Shaping a helical minibinder against the protease Prp

How can a helix grip a sheet whose exposed side chains are partly greasy and partly charged? It must cover the aromatic rings while leaving nearby charges water or a partner. That is the problem posed by this site on the ribosomal processing cysteine protease Prp, from an Oscillospiraceae bacterium. All structures and outcomes here are computed, and none has been tested experimentally.

The target: MIRVYAWRQADRCRLFVLGHANSGAERDIVCAGVSALTGALVFQAVQSEYCRHTRYRMAPGEIFLSCRGLGDGFETVISGLTAIARQYPAHLQIENAS

The starting binder: GPEARRRAAERLARILRIAKEEFARRVFAGARRLLRLRREGASPERIARVRRIHRAEAEAMADSLVRQLEAVPSEVDPARFRELLGYAREFLN

A model of the two together, with the target as the first chain:
């Protein structure tokens, strides 16, 4: 099971992704979707001139991001992850702190 | 032997499940509490005090989970596991 923990206060966003998709035919699809969405968000947080205090880690079974100034990109990624979790609830769960 | 290896695997799975479910849930609950206090206009001093309480609780649970892991024969590196729990605690900063 992959668990996504998301938190937003004002312009600060935090994302923590822990675990692996369960074994099965859909594992590779879920892992690819999660990796693409979270990777794009981390890349944006690192590249954007509007982002401040960016901290991140990307390693097998874990992704962490904390960033100010990320804007609507965070909401877009959370919406995409939520769509994946709806279709693959045995593989992905979203915990939203907002 | 096979029985000892099975028992170790069961203990490891429980530790990882608790970290993924209960530890993270407690961290998010602390974060939601801090957000509510800010929306209610609580003083910076009150927010800092509540943050310290939630952080101390998270640190105590993280330390407990790491020690439980250290007592179980496994391939999971305790230092790596502690680092992972540290990322979850960043929500309380």
């Amino acid at each position: 099971m992959i668990r996504v923990y998301a938190w937003r206060q004002a312009d600060r966003c935090r994302l923590f992704v822990l675990g692996h998709a369960n074994s099965g035919a859909e594992r590779d699809i879920v892992c690819a979707g999660v990796s693409a969405l979270t990777g794009a968000l981390v890349f944006q947080a690192v590249q954007s001139e509007y982002c401040r205090h960016t901290r991140y880690r990307m390693a097998p079974g874990e992704i962490f991001l904390s960033c100010r100034g990320l804007g609507d990109g965070f909401e877009t990624v959370i919406s995409g992850l939520t769509a994946i979790a709806r279709q693959y609830p045995a593989h992905l769960q979203i915990e939203n702190a907002s | 032997g096979p029985e000892a290896r099975r028992r170790a695997a069961e203990r490891l799975a429980r530790i990882l499940r608790i970290a993924k479910e209960e530890f993270a849930r407690r961290v998010f609950a602390g974060a939601r509490r801090l957000l509510r206090l800010r929306r209610e206009g609580a003083s910076p001093e009150r927010i800092a005090r509540v943050r310290r309480i939630h952080r101390a609780e998270a640190e105590a649970m993280a330390d407990s989970l790491v020690r439980q892991l250290e007592a179980v024969p496994s391939e999971v590196d305790p230092a790596r596991f502690r680092e992972l729990l540290g990322y979850a605690r960043e929500f309380l900063n």

The binder's first helix lies along target Y5, W7 and A97, while its third covers target F16 and F64, beside the charged R55, R57 and E62. Every replacement is made in the binder and judged against the parent sequence, the best design so far.

What is the expected effect of K20->N with Y87->R? Prediction: greatly diminished binding. In the parent, K20 makes a backbone hydrogen bond with target Y5 and touches L18, while Y87 lies against target F16, R57 and F64. The variant cannot be placed reliably, so its new contacts are unknown.

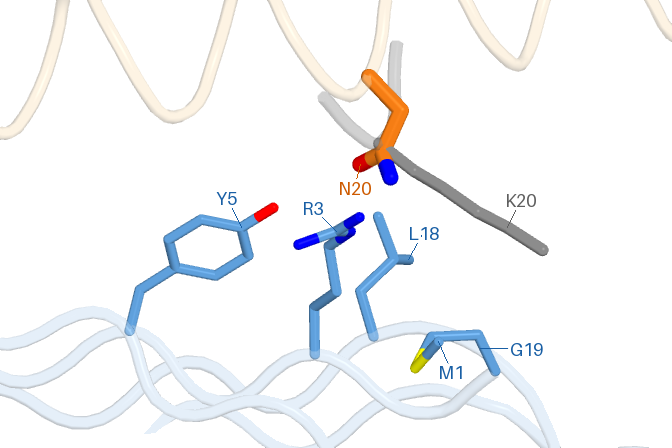
K20->N overlaid on the parent's pose near Y5 and L18, with the old side chain gray, the new one orange and target residues blue. Throughout, dashed lines are the polar contacts of just the one model drawn; the description keeps to bonds found in a majority of the models.

Can a variant with F28->T, R80->S and Y87->F out-bind the parent sequence? Prediction: no, it falls far short. F28 spans target Y5, A6, E95 and A97, probably too much ground for threonine. Serine also gives up R80's salt bridge to target E62.

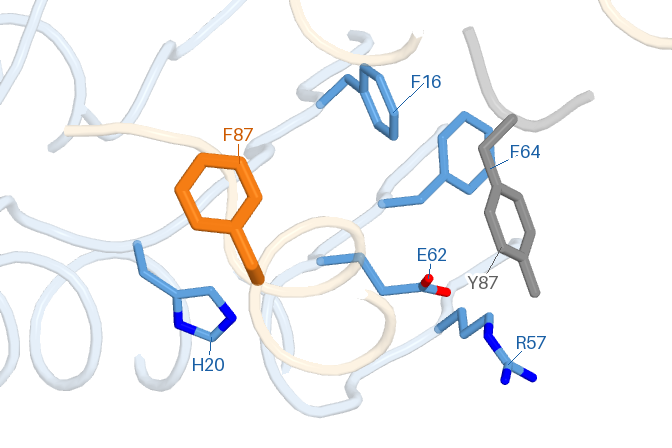
Y87->F overlaid on the parent's pose near target F16, R57 and F64.

Were the binder to carry R80->P, Y87->H and E90->Y, how would it fare? Prediction: likely far worse. R80 and E90 form salt bridges with target E62 and R55 respectively, which neither neutral substitute can make. Proline may also strain the helix.

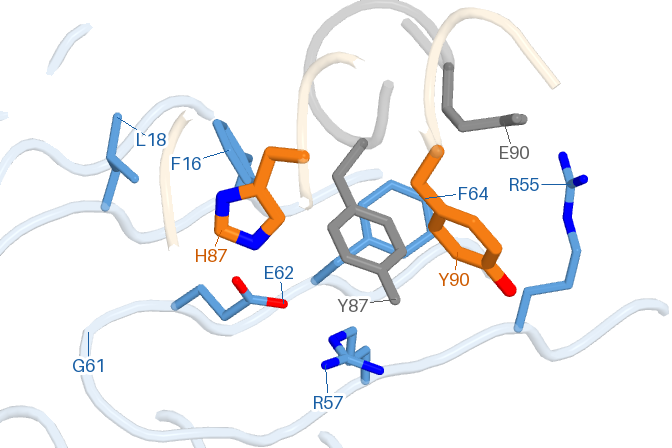
E90->Y and Y87->H overlaid on the parent's pose near target R55, R57 and F64.

Briefly, what do F28->E and Y87->F do to binding? Prediction: they impair it severely. Glutamate would put a negative charge near target E95, where a ring used to sit. That seems more disruptive than losing tyrosine's hydroxyl, though the two are not separated.

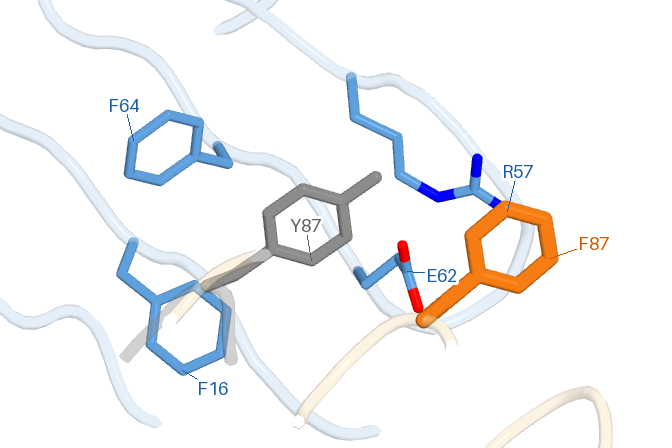
Y87->F overlaid on the parent's pose near target F16, R57 and E62.

Is binding stronger or weaker with F28->M and F91->K? Prediction: much weaker. F91 nestles among target Y5, W7, R14 and F16, where lysine would bring a positive charge close to an arginine. Methionine stays greasy but lacks F28's flat face.

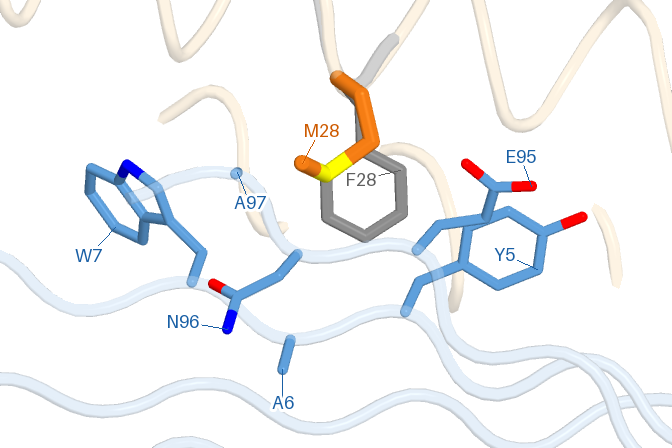
F28->M overlaid on the parent's pose near target Y5, E95 and A97.

What should we expect from A31->I, R38->F and Y87->F? Prediction: sharply reduced binding. A31 sits against target W7, where a branched side chain may not fit, whereas R38 only grazes target Q9. With no dependable model of the complex, crowding remains a guess.

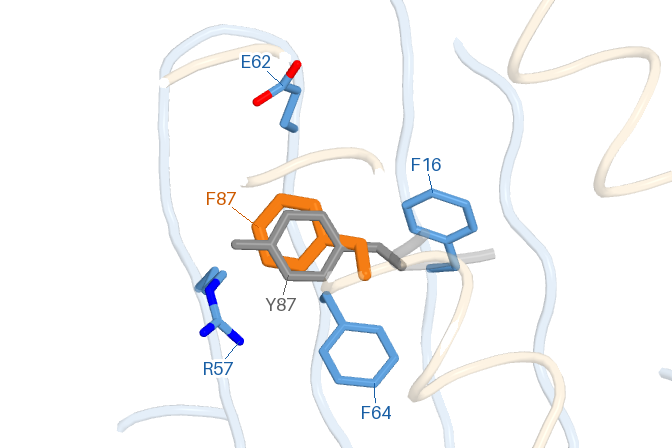
Y87->F beside target F16, R57 and F64.

Can K20->E with A31->K beat the parent sequence? Prediction: no, it falls short. The first reverses a charge beside target Y5 and L18, and the second puts a long, charged chain against target W7. Either could unsettle those nonpolar contacts.

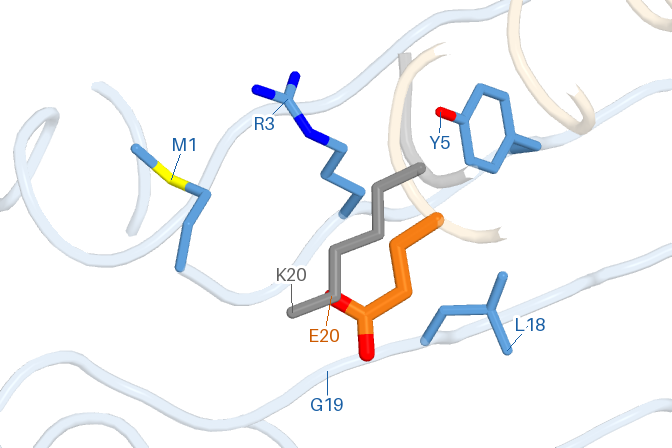
K20->E beside target R3, Y5 and L18.

How would a binder carrying F28->T, R80->S and L84->R fare? Prediction: likely far worse. L84 touches target F16 and E62. Arginine might pair with that glutamate, but no trustworthy pose shows it, and the ring at 28 is gone again.

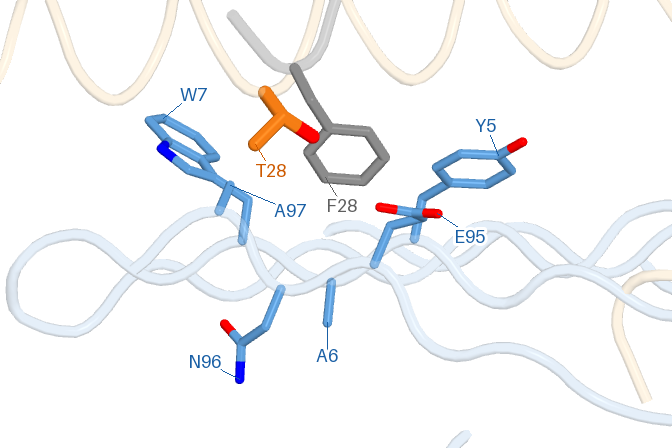
F28->T overlaid on the parent's pose near target Y5, A6 and A97.

In short, what comes of F28->Y, R80->W and N93->Q? Prediction: badly impaired binding. Tyrosine keeps the ring, but its hydroxyl may lack room or a partner. Tryptophan forfeits the salt bridge to target E62, while N93 merely brushes target R14 in the parent.

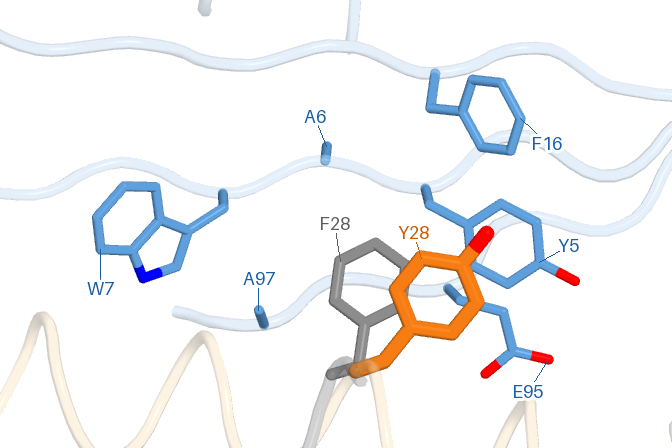
F28->Y overlaid on the parent's pose near target Y5, W7 and E95.

Stronger or weaker, with A24->Q, R38->L and E90->W? Prediction: much weaker. Glutamine may crowd target Y5, which A24 touches. E90 rests on target F64 and pairs with R55, and tryptophan offers bulk without the complementary charge.

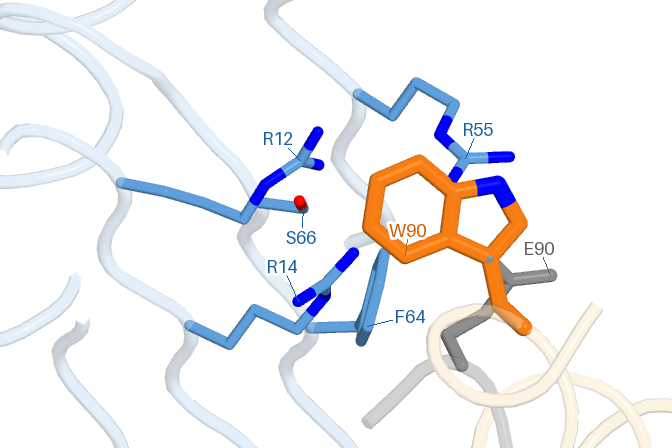
E90->W overlaid on the parent's pose near target R14, R55 and F64.

What is the expected effect of L84->K with F91->W? Prediction: greatly diminished binding. Both original side chains touch target F16. Lysine brings a charge to that greasy patch, and tryptophan may be too large for F91's niche.

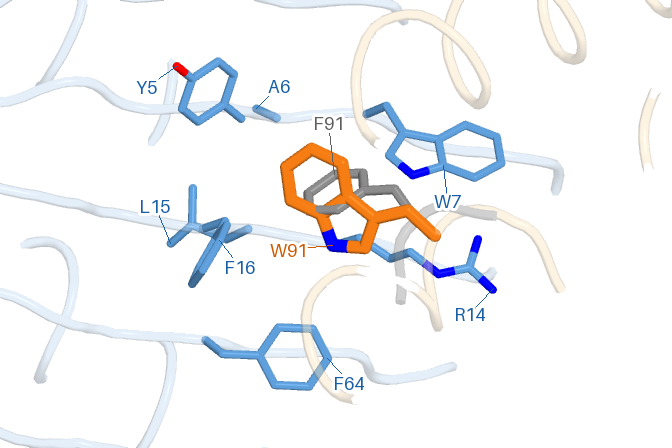
F91->W among target Y5, W7, R14 and F16.

Can F28->A with R80->N outdo the parent sequence? Prediction: no, not by a long way. Alanine would leave much of the surface between target Y5 and A97 uncovered, and asparagine cannot form a salt bridge with target E62.

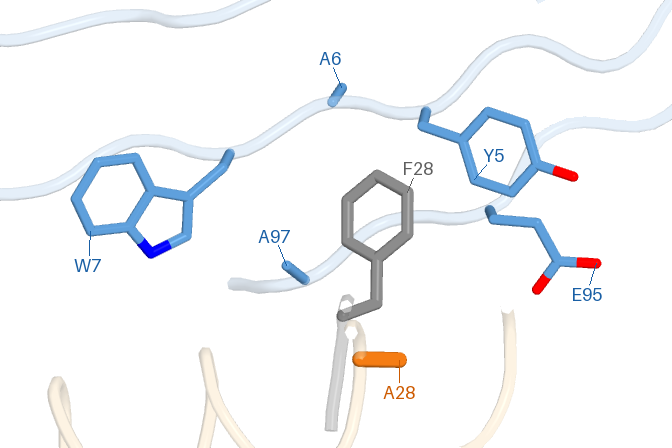
F28->A overlaid on the parent's pose near target Y5, E95 and A97.

Were the binder to carry F28->K, A31->L and Y87->F, how would it do? Prediction: likely far worse. Lysine could in principle reach target E95, but it replaces a broad nonpolar contact, and leucine may crowd target W7. Again the complex is too uncertain to tell.

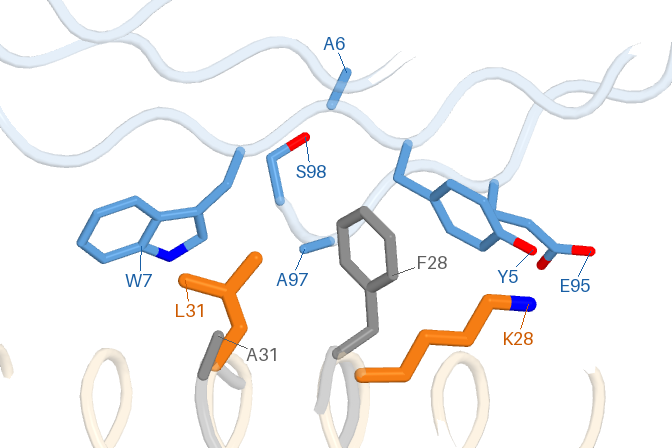
F28->K and A31->L overlaid on the parent's pose near target Y5, W7 and E95.

Briefly, what do R25->L and L84->F do to binding? Prediction: they improve it greatly, and this variant becomes the parent sequence. R25 had no steady partner, whereas L25 lies against target Y5 and E95. F84 keeps leucine's contacts with target F16 and E62 and also reaches L18.

Elsewhere, binder R32 gains a hydrogen bond to the backbone of target N96, and binder N93 gains backbone hydrogen bonds with target R12 and R14, while binder E83 loses its salt bridge to target R57. Fuller nonpolar coverage plausibly explains the gain, though the replacements share the credit.

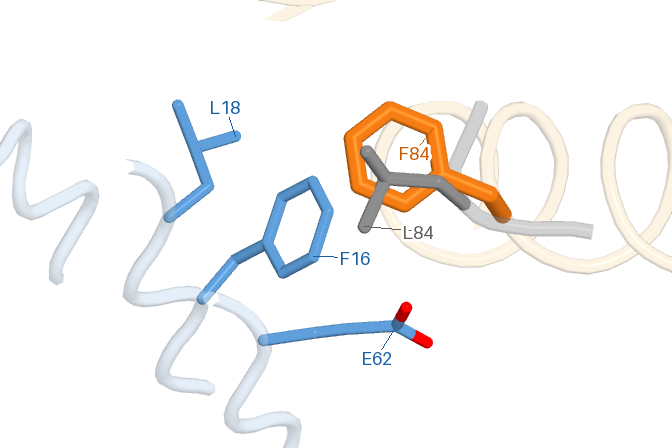
L84->F beside target F16, L18 and E62.

Is binding stronger or weaker with K20->N, A24->P and Y87->R? Prediction: much weaker. In the new parent, K20 touches target L18, A24 touches Y5, and Y87 covers target F16, R57, E62 and F64. No reliable pose emerges to show which change matters.

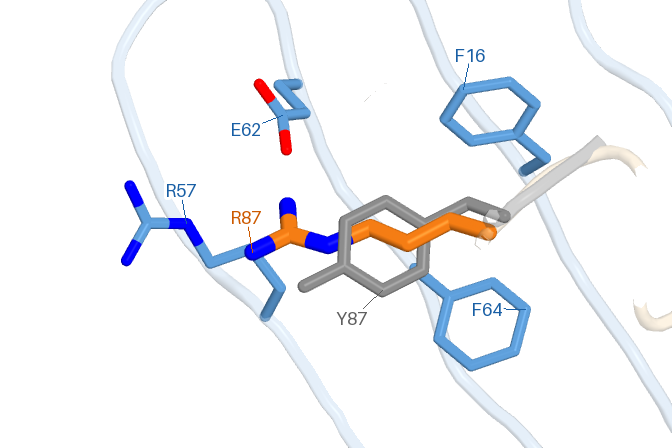
Y87->R overlaid on the parent's pose near target F16, R57 and E62.

What should we expect from A24->P, L25->R and Y87->R? Prediction: enhanced binding, so this becomes the parent sequence. P24 keeps contact with target Y5 and reaches L18, which binder K20 no longer touches. The restored R25 only skims target Y5 and E95. R87 still lies along target F16, R57 and F64 and adds a salt bridge to E62, which may offset the like charge of R57.

The previous variant also carries P24 and R87, so the contrast must involve position 20, position 25 or both. The contacts do not settle which.

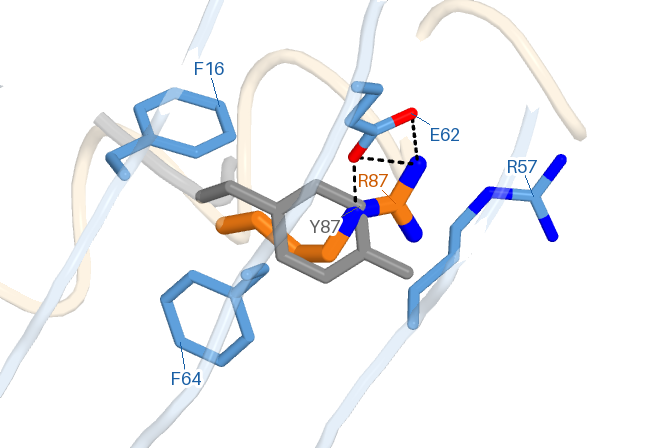
Y87->R beside target F16, R57, E62 and F64.

Can R39->L with A88->L out-bind the parent sequence? Prediction: no, it falls far short. R39 hydrogen-bonds to the backbone of target S98, whereas L39 finds no lasting partner. L88 touches target F16 just as alanine did, and binder N93 loses its backbone hydrogen bond with target R12. The extra bulk may nudge the helix away.

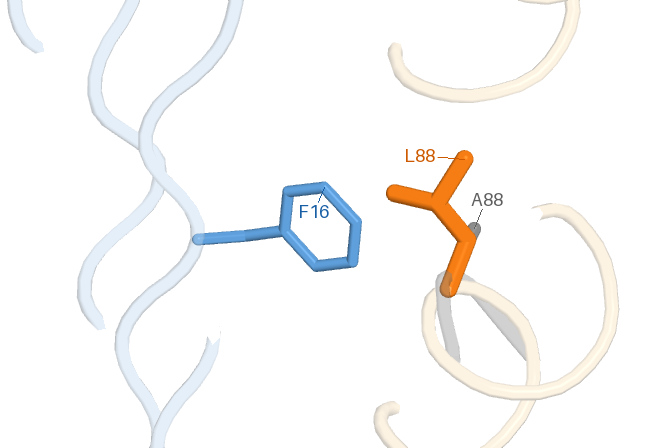
A88->L beside target F16.

The best design therefore carries A24->P, L84->F and Y87->R. It is predicted to bind far better than the start, with a confidently modelled interface.

Its sequence: GPEARRRAAERLARILRIAKEEFPRRVFAGARRLLRLRREGASPERIARVRRIHRAEAEAMADSLVRQLEAVPSEVDPARFREFLGRAREFLN

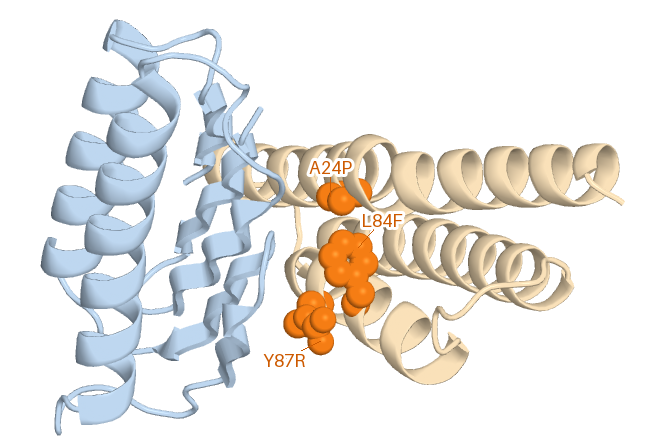
The final complex, with the target pale blue, the binder pale orange and the side chains that differ from the start as orange spheres.

What, then, does this target want? The predictions favor a core of phenylalanines: binder F28 between target Y5 and A97, F84 over target F16 and L18, and F91 among target Y5, W7 and F16. They favor compact side chains at binder positions 24, 31 and 88, and leucine at 35 against target W7 and Q9.

Around that core they favor matched polar partners: binder R87 with target E62, binder E90 with target R55, binder R32 with target E95, and binder R39 with the backbone of target S98. They disfavor replacing F28, F91, K20 or R80, putting a charge at 84, or adding bulk at 31 or 88. Because every variant combines replacements, each of these preferences is an inference.